# Side-chain replacements in an antibody Fv against a SpoVG family protein

The target is a septation protein SpoVG family protein from Planctomycetota, possibly a single domain of it.

Target sequence: MIDLTDLRFTSAPPHLRASGLLGWVRFVTLDGLVIDGVGVRRTREGIFALSFPERTSRDGTRHAIVRPVDDRTRREIEDAVFDALDIDPEEVQP

Starting heavy and light variable domains, each numbered sequentially: VH: EVQLVESGGGLVQPGGSLRLSCAASGYTFSNFALHWVRQAPGKGLEWIGGIYAGEGYTIFSPKFKGRFTISADTSKNTAYLQMNSLRAEDTAVYYCARLNLINYLAYWGQGTLVTVSS VL: DIQMTQSPSSLSASVGDRVTITCRASSSSSNSEYHWYQQKPGKAPKLLIYSASRLGSGVPSRFSGSRSGTDFTLTISSLQPEDFATYYCQQYDLSSDLSTFGQGTKVEIK

Backbone model:
Amino acid sequence: MIDLTDLRFTSAPPHLRASGLLGWVRFVTLDGLVIDGVGVRRTREGIFALSFPERTSRDGTRHAIVRPVDDRTRREIEDAVFDALDIDPEEVQP
Amino acid sequence: EVQLVESGGGLVQPGGSLRLSCAASGYTFSNFALHWVRQAPGKGLEWIGGIYAGEGYTIFSPKFKGRFTISADTSKNTAYLQMNSLRAEDTAVYYCARLNLINYLAYWGQGTLVTVSS
Amino acid sequence: DIQMTQSPSSLSASVGDRVTITCRASSSSSNSEYHWYQQKPGKAPKLLIYSASRLGSGVPSRFSGSRSGTDFTLTISSLQPEDFATYYCQQYDLSSDLSTFGQGTKVEIK
């Protein structure tokens, strides 16, 4: 289980919320790294997922700024974040 | 345990002002919006507005914009409803409630009664 | 300018009855969420159904919700003594953050 502290949620403006981007989370890892700008998304089917921050290079290629090392780690981070946001585990992507 | 406790209700004369408080505990205050909903005696629920305390972002039902304001003090985990120019039709139980991320009111306080009597 | 119209405004039913309450949204906004709440006399409302059909935490499975266009239905499959209450639908418009409650449906013992 990933240990995340100091989790903060910032709501997105209405037009982004309507498109499925509910807001962003910021949290602190056990090793003291602040991770910010992690998007909280919900699909039309009601499934929640995190969207890790990226930058776009001049040629349009997207590059992660920070991301989970693998799917197991992604799920652990999502479990911790969504538990703190009072989201039912059954509504989180597998 | 998430708890919301309203206070500040009471008797006030028409034209008067009153500030209601909603003390929140059991969760990270700035992570969820707090909304105010009122219910006149024998009547239905009426949404007033809400605030995300961290950003200070507020939203109001068009019906209440101008007479009521919503604010928060994150150091006290408390949201406020300032009501001005009160009228008899503002007599109601006032609830605060915490909005979940998909915009339903998961947790409610017990309510505080405001009576506007001439 | 969203209005939520509930019907009926009240109904009488017996324990064990199947109860159906409907709510109609005046606007066909695709960017809205719809919820149902239960309220007993002297108590704060309690969430029953969110996102039209998903059960709230701790809500018995005899409650269900469904949607057809702008029509929303709350069903209690077998009414229990603790279900005599007033029920409210709510629309939350994600594009404006505005919310509206229906006027309520009182379910009474026959």
């Amino acid at each position: 289980m990933i240990d995340l502290t100091d989790l903060r949620f910032t709501s997105a403006p209405p037009h982004l919320r309507a498109s499925g981007l509910l807001g962003w989370v910021r949290f602190v890892t056990l090793d003291g790294l602040v991770i910010d700008g992690v998007g909280v998304r919900r699909t039309r089917e009601g499934i929640f997922a995190l969207s890790f921050p990226e930058r776009t290079s001049r040629d349009g290629t997207r590059h992660a700024i920070v991301r989970p090392v693998d799917d197991r780690t992604r799920r652990e981070i999502e479990d911790a974040v969504f538990d703190a946001l009072d989201i039912d585990p059954e509504e989180v992507q597998p | 345990e998430v708890q919301l406790v309203e206070s500040g209700g009471g008797l006030v004369q028409p034209g008067g002002s009153l500030r209601l408080s909603c003390a929140a505990s059991g969760y990270t205050f700035s992570n969820f919006a707090l909304h105010w909903v009122r219910q006149a005696p024998g009547k239905g629920l009426e949404w007033i507005g809400g605030i995300y305390a961290g950003e200070g972002y507020t939203i109001f039902s068009p019906k209440f914009k101008g007479r009521f304001t919503i604010s928060a003090d994150t150091s006290k985990n408390t949201a406020y409803l300032q009501m001005n120019s009160l009228r008899a039709e503002d007599t109601a139980v006032y609830y605060c409630a915490r909005l979940n991320l998909i915009n339903y009111l998961a947790y409610w306080g017990q309510g505080t009664l405001v009576t506007v009597s001439s | 300018d969203i209005q939520m119209t509930q019907s009926p405004s009240s109904l009488s039913a017996s324990v064990g009855d199947r109860v159906t309450i409907t709510c109609r949204a005046s606007s066909s906004s695709s960017n809205s969420e719809y919820h149902w709440y239960q309220q007993k006399p002297g108590k704060a409302p309690k969430l029953l159904i969110y996102s039209a059909s998903r059960l709230g935490s701790g809500v018995p499975s005899r409650f269900s919700g469904s949607r057809s266009g702008t029509d929303f239905t709350l069903t209690i499959s077998s009414l229990q003594p603790e279900d005599f209450a007033t029920y409210y639908c709510q629309q939350y418009d994600l594009s404006s953050d505005l919310s509206t409650f229906g006027q309520g449906t009182k379910v009474e013992i026959k």

Nothing here comes from an assay: the structures and all effects on binding are a model's predictions.

## Heavy N31I

What happens when isoleucine replaces asparagine in CDR-H1?

The variant ranks lower than the starting design, which remains the reference. Heavy N31 hydrogen-bonds to the backbone of target L7 and F9 and rests against R8 and F9. Isoleucine touches target L7 and L85 but has no polar group for those bonds, and heavy Y52, heavy E55 and light Y50 also lose packing. Its nonpolar contacts probably recover too little in exchange.

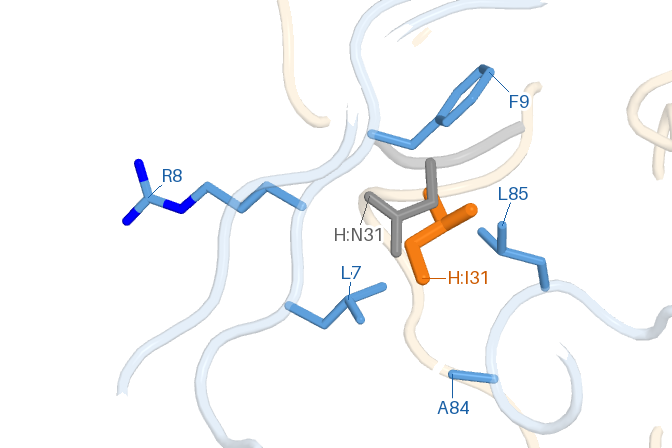
Heavy N31I beside target L7, R8, F9 and L85, with the old side chain gray, the new one orange and target residues blue. Dashes in these pictures mark polar contacts in a single prediction; the text counts only contacts that most of the models share.

## Heavy N31R

How does arginine fare at the same position?

It is a far poorer predicted binder. The backbone hydrogen bonds of heavy N31 give way to no reliable binding arrangement, so new contacts cannot be read. A long, charged side chain may be ill suited to the surface formed by nonpolar target L7 and F9 and positive R8.

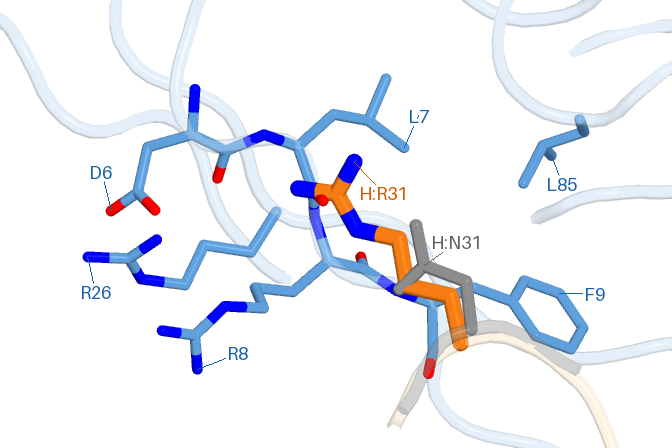
Heavy N31R, laid onto the earlier design's pose, near target L7, R8, F9 and L85.

## Heavy Y52L

What follows from exchanging a CDR-H2 tyrosine for leucine?

The variant underperforms in silico and is set aside. Both side chains lie against target S11, so the contacts do not explain the drop. The tyrosine's flat ring or hydroxyl may offer something that leucine lacks.

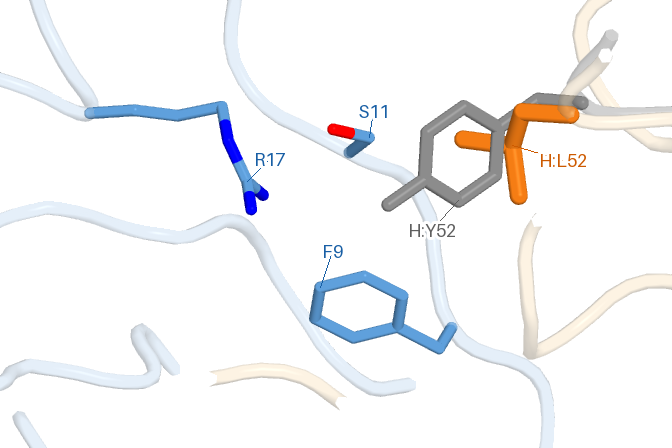
Heavy Y52L with target F9, S11 and R17.

## Heavy I102G

How does the design respond when glycine replaces isoleucine in CDR-H3?

It ranks higher, and the variant becomes the reference. Heavy I102 sits against target R42 and F48, which glycine only grazes, but neighboring heavy L101 now reaches F48. Removing a branched side chain may give the loop room or flexibility to seat that leucine. The gain comes despite light N31 losing contact with target A18 and light R54 losing its salt bridge to target E91.

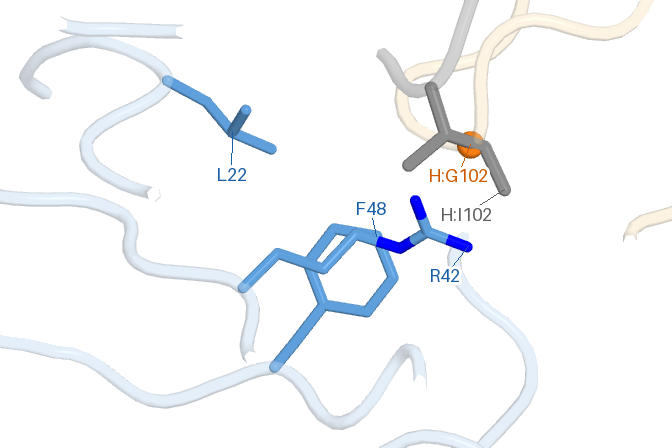
Heavy I102G with target L22, R42 and F48.

## Heavy N103K

What does lysine do in place of the next CDR-H3 residue, an asparagine?

This replacement ranks far below the reference. Heavy N103 makes only glancing contact with target R42 at this stage, and the lysine variant cannot be placed on the target with confidence. Repulsion between the lysine and that arginine is a plausible cause.

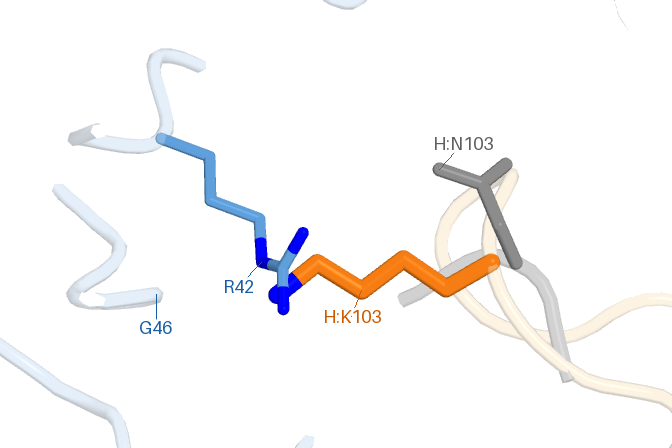
Heavy N103K, superimposed on the earlier design's pose, near target R42 and G46.

## Heavy N31F

Where does phenylalanine at heavy position 31 leave the design?

It outperforms the reference in silico and is carried forward alongside heavy I102G. The asparagine's hydrogen bonds to the target backbone disappear, while the ring spreads across target L7, R8, F9 and L85. Those bonds are therefore dispensable in the model. A broad aromatic face seems to repay their loss, whereas isoleucine, which reaches only target L7 and L85, does not.

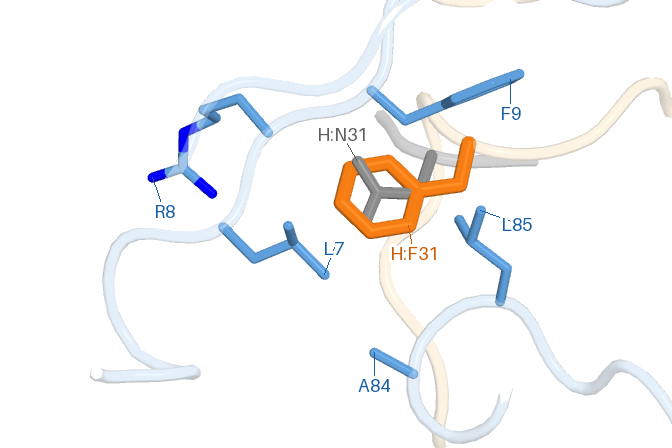
Heavy N31F among target L7, R8, F9 and L85.

## Heavy F32R

What is the effect of turning the adjacent CDR-H1 phenylalanine into arginine?

Predicted binding is much poorer. Heavy F32 lies against target L85 and D86, and with arginine the model finds no dependable pose. Although target D86 could in principle pair with a positive charge, the ring's nonpolar contact with L85 probably matters more.

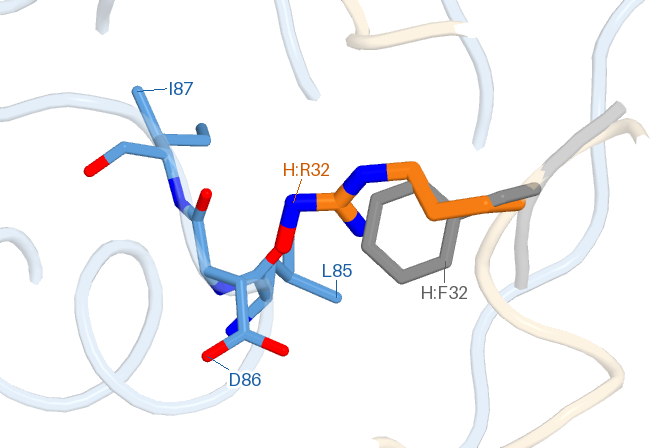
Heavy F32R with target L85, D86 and I87.

## Light E33Y

How does tyrosine compare with glutamate in CDR-L1?

The two rank about equally, so the reference keeps glutamate. Its salt bridge to target R42 is exchanged for a hydrogen bond and packing with R42, plus a hydrogen bond to the backbone of target T43. Heavy Y57 gains contact with target P13, the heavy G102 backbone bonds to target R42, and light Y50 shifts its hydrogen bond from target E91 to D88. These gains and losses appear to balance.

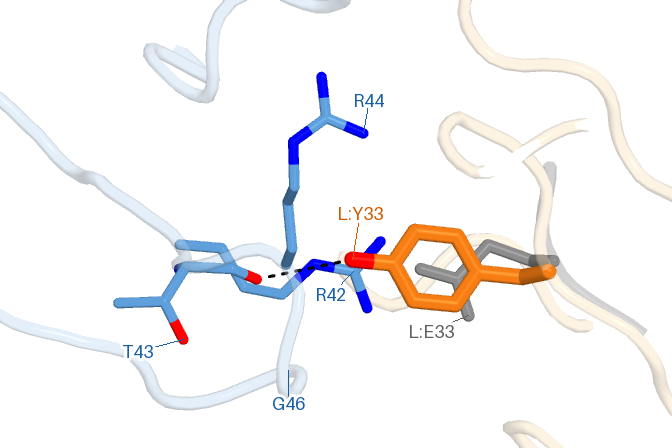
Light E33Y beside target R42, T43, R44 and G46.

## Heavy L101F

Does it matter whether this CDR-H3 residue is leucine or phenylalanine?

The ranking hardly moves, and leucine stays. Either side chain nestles among target F9, F48, L85 and I87. This hydrophobic patch seems to accept both shapes, with the larger ring finding no additional partner.

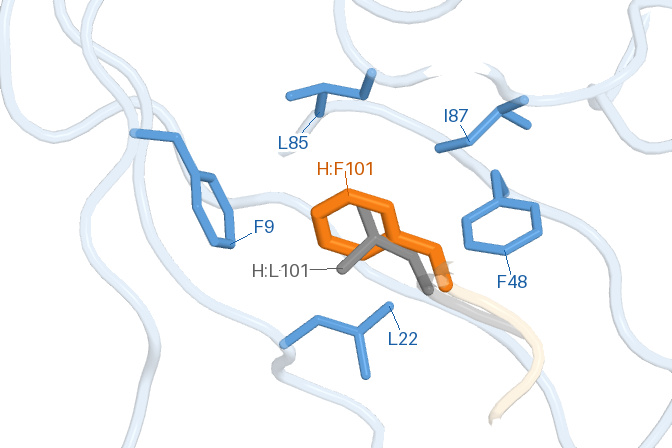
Heavy L101F among target F9, F48, L85 and I87.

## Heavy F31D

What happens if aspartate takes over from phenylalanine at heavy position 31?

The variant underperforms by a wide margin in silico. The ring that covers target L7, R8, F9 and L85 is gone, and no trustworthy pose emerges. Burying a small, charged group against this largely nonpolar patch is likely to be costly, even with target R8 nearby.

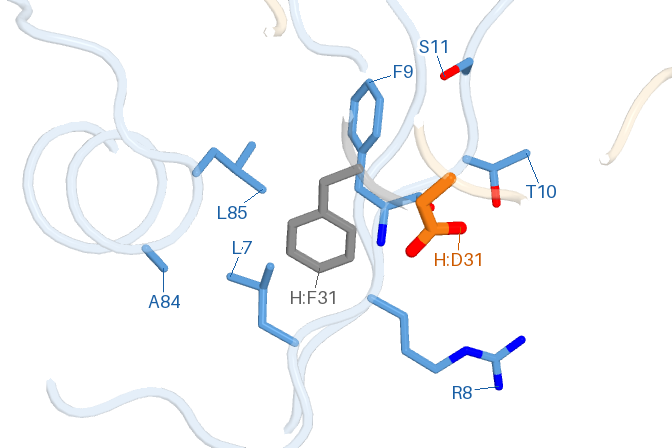
Heavy F31D with target L7, R8, F9 and L85.

## Light S95N

What comes of replacing a CDR-L3 serine with asparagine?

Predicted binding is essentially unchanged, and the replacement is not kept. Both residues merely brush target A18. The position probably lies too far toward the rim for a modest polar exchange to matter.

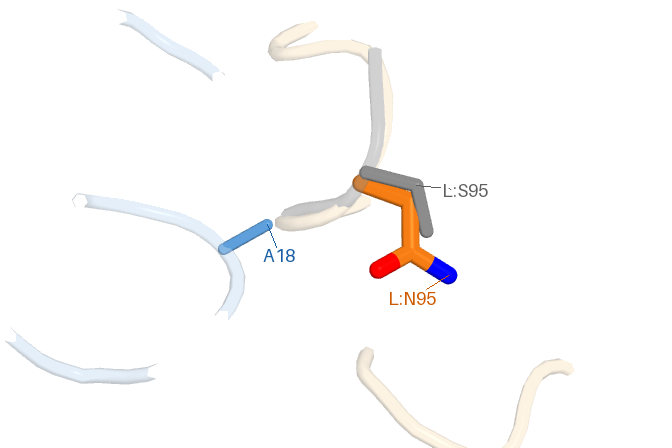
Light S95N near target A18.

## Heavy F31V

How does valine compare with phenylalanine at heavy position 31?

It ranks far lower. Of the ring's contacts with target L7, R8, F9 and L85, valine retains only F9, and heavy L101 also loses touch with target I87. Together with the isoleucine result, this suggests that nonpolar character is insufficient without the breadth to span the patch.

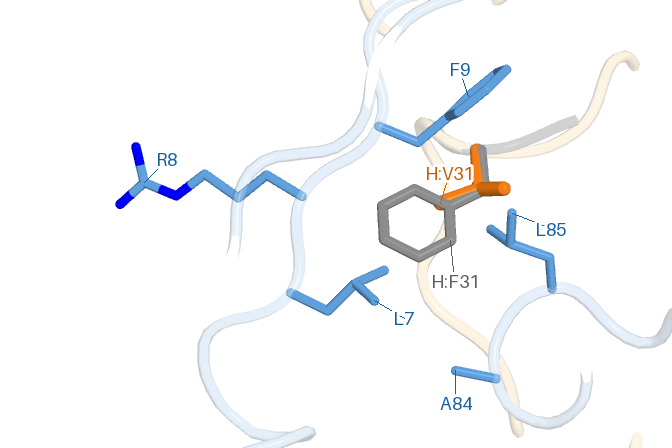
Heavy F31V beside target L7, R8, F9 and L85.

## Light E33S

What changes when the CDR-L1 glutamate is shortened to serine?

The variant performs on a par with the reference in silico, and glutamate again stays. Serine scarcely reaches target R42, so the salt bridge disappears. Light S51 also loses its hydrogen bond to that arginine, and light R54 loses one to the backbone of target E45. Meanwhile heavy Y57 gains contact with target A12 and P13, and light Y50 switches from target E91 to D88. As with tyrosine, either the salt bridge contributes little or other contacts compensate.

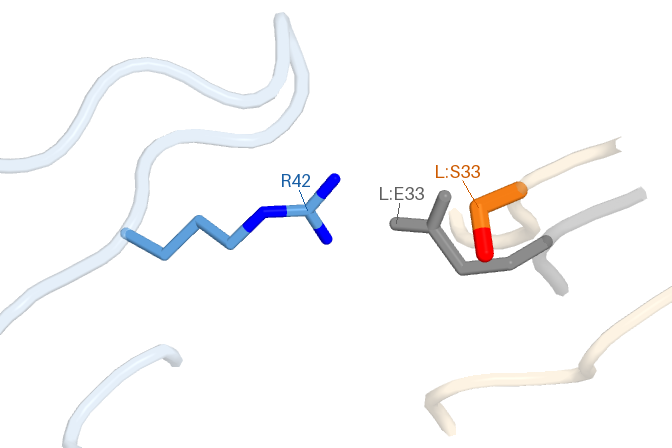
Light E33S next to target R42.

## Heavy G54Q

What does glutamine do in place of a CDR-H2 glycine?

It yields a better predicted binder, which becomes the reference. Heavy G54 has no consistent contact with the target, whereas glutamine hydrogen-bonds to the backbone of target F9. Its length and amide group probably let it fasten onto the same strand that heavy F31 covers.

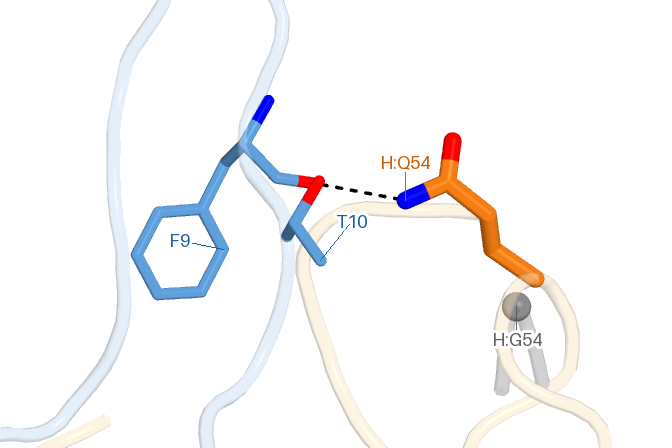
Heavy G54Q with target F9 and T10.

## Heavy Y57K

How does the design fare with lysine replacing tyrosine farther along CDR-H2?

It falls far down the ranking, and tyrosine is retained. Heavy Y57 leans on target P14, which lysine hardly meets. Heavy Q54 loses its bond to target F9, and heavy E55 loses packing with target T10 and S11, although light L94 gains contact with target A18. Aromatic rings pair well with proline, and this pairing may steady the whole loop.

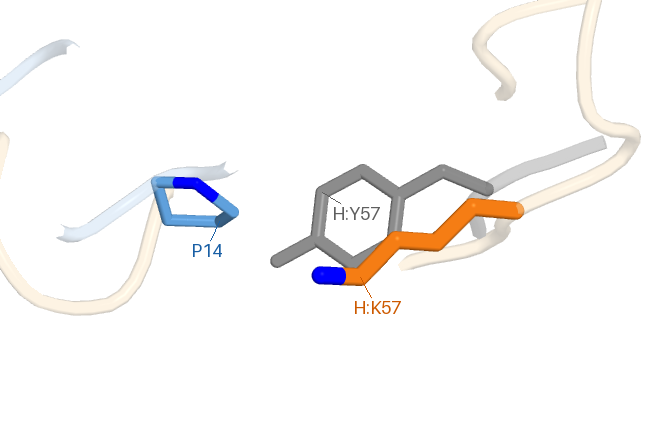
Heavy Y57K beside target P14.

## Heavy N100K

What results from exchanging asparagine for lysine at heavy position 100 in CDR-H3?

The variant ranks about level with the reference and is not adopted. Heavy N100 only skims target D86. Lysine lies against D86, bonds to its backbone and forms salt bridges with target D86 and D88. Heavy Y107 also gains packing with target D86, and heavy Y104 gains a hydrogen bond to target E91 as light Y50 loses one. The cost of drawing charged groups out of water may cancel the added attraction.

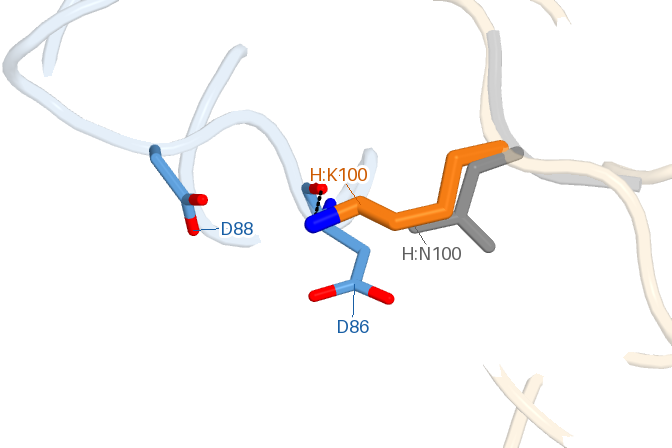
Heavy N100K with target D86 and D88.

## The final design: heavy N31F, G54Q and I102G

The best design carries these three replacements and ranks far higher than the start, with a confidently predicted interface.

Final sequences: VH: EVQLVESGGGLVQPGGSLRLSCAASGYTFSFFALHWVRQAPGKGLEWIGGIYAQEGYTIFSPKFKGRFTISADTSKNTAYLQMNSLRAEDTAVYYCARLNLGNYLAYWGQGTLVTVSS VL: DIQMTQSPSSLSASVGDRVTITCRASSSSSNSEYHWYQQKPGKAPKLLIYSASRLGSGVPSRFSGSRSGTDFTLTISSLQPEDFATYYCQQYDLSSDLSTFGQGTKVEIK

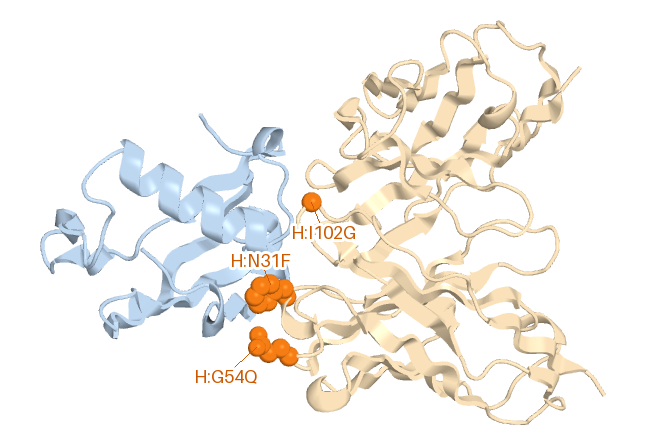
The whole final complex, with the target pale blue, the binder pale orange and the side chains that differ from the start as orange spheres.

## What this target wants from a binder

The predictions favor broad nonpolar coverage of target L7, F9, F48, L85 and I87. Phenylalanine is the best residue tried at heavy 31 and is much preferred to arginine at heavy 32, while heavy 101 accepts leucine or phenylalanine. Glycine is favored over isoleucine at heavy 102, perhaps because it lets its neighbor settle.

In CDR-H2, the model prefers tyrosine at heavy 52 and 57, against target S11 and P14, and glutamine at heavy 54 to reach the backbone of target F9.

Polar contacts complete the modelled interface. Heavy R98 and Y107 engage target D86, while heavy Y52, heavy N103 and light D97 engage target R17, though no variant isolates the worth of these bonds. Light 33, light 95 and heavy 100 tolerate the replacements tried, and extra salt bridges from heavy 100 bring no predicted gain.

The predictions argue against arginine, aspartate, isoleucine or valine at heavy 31, leucine at heavy 52, and positive side chains at heavy 32, 57 and 103.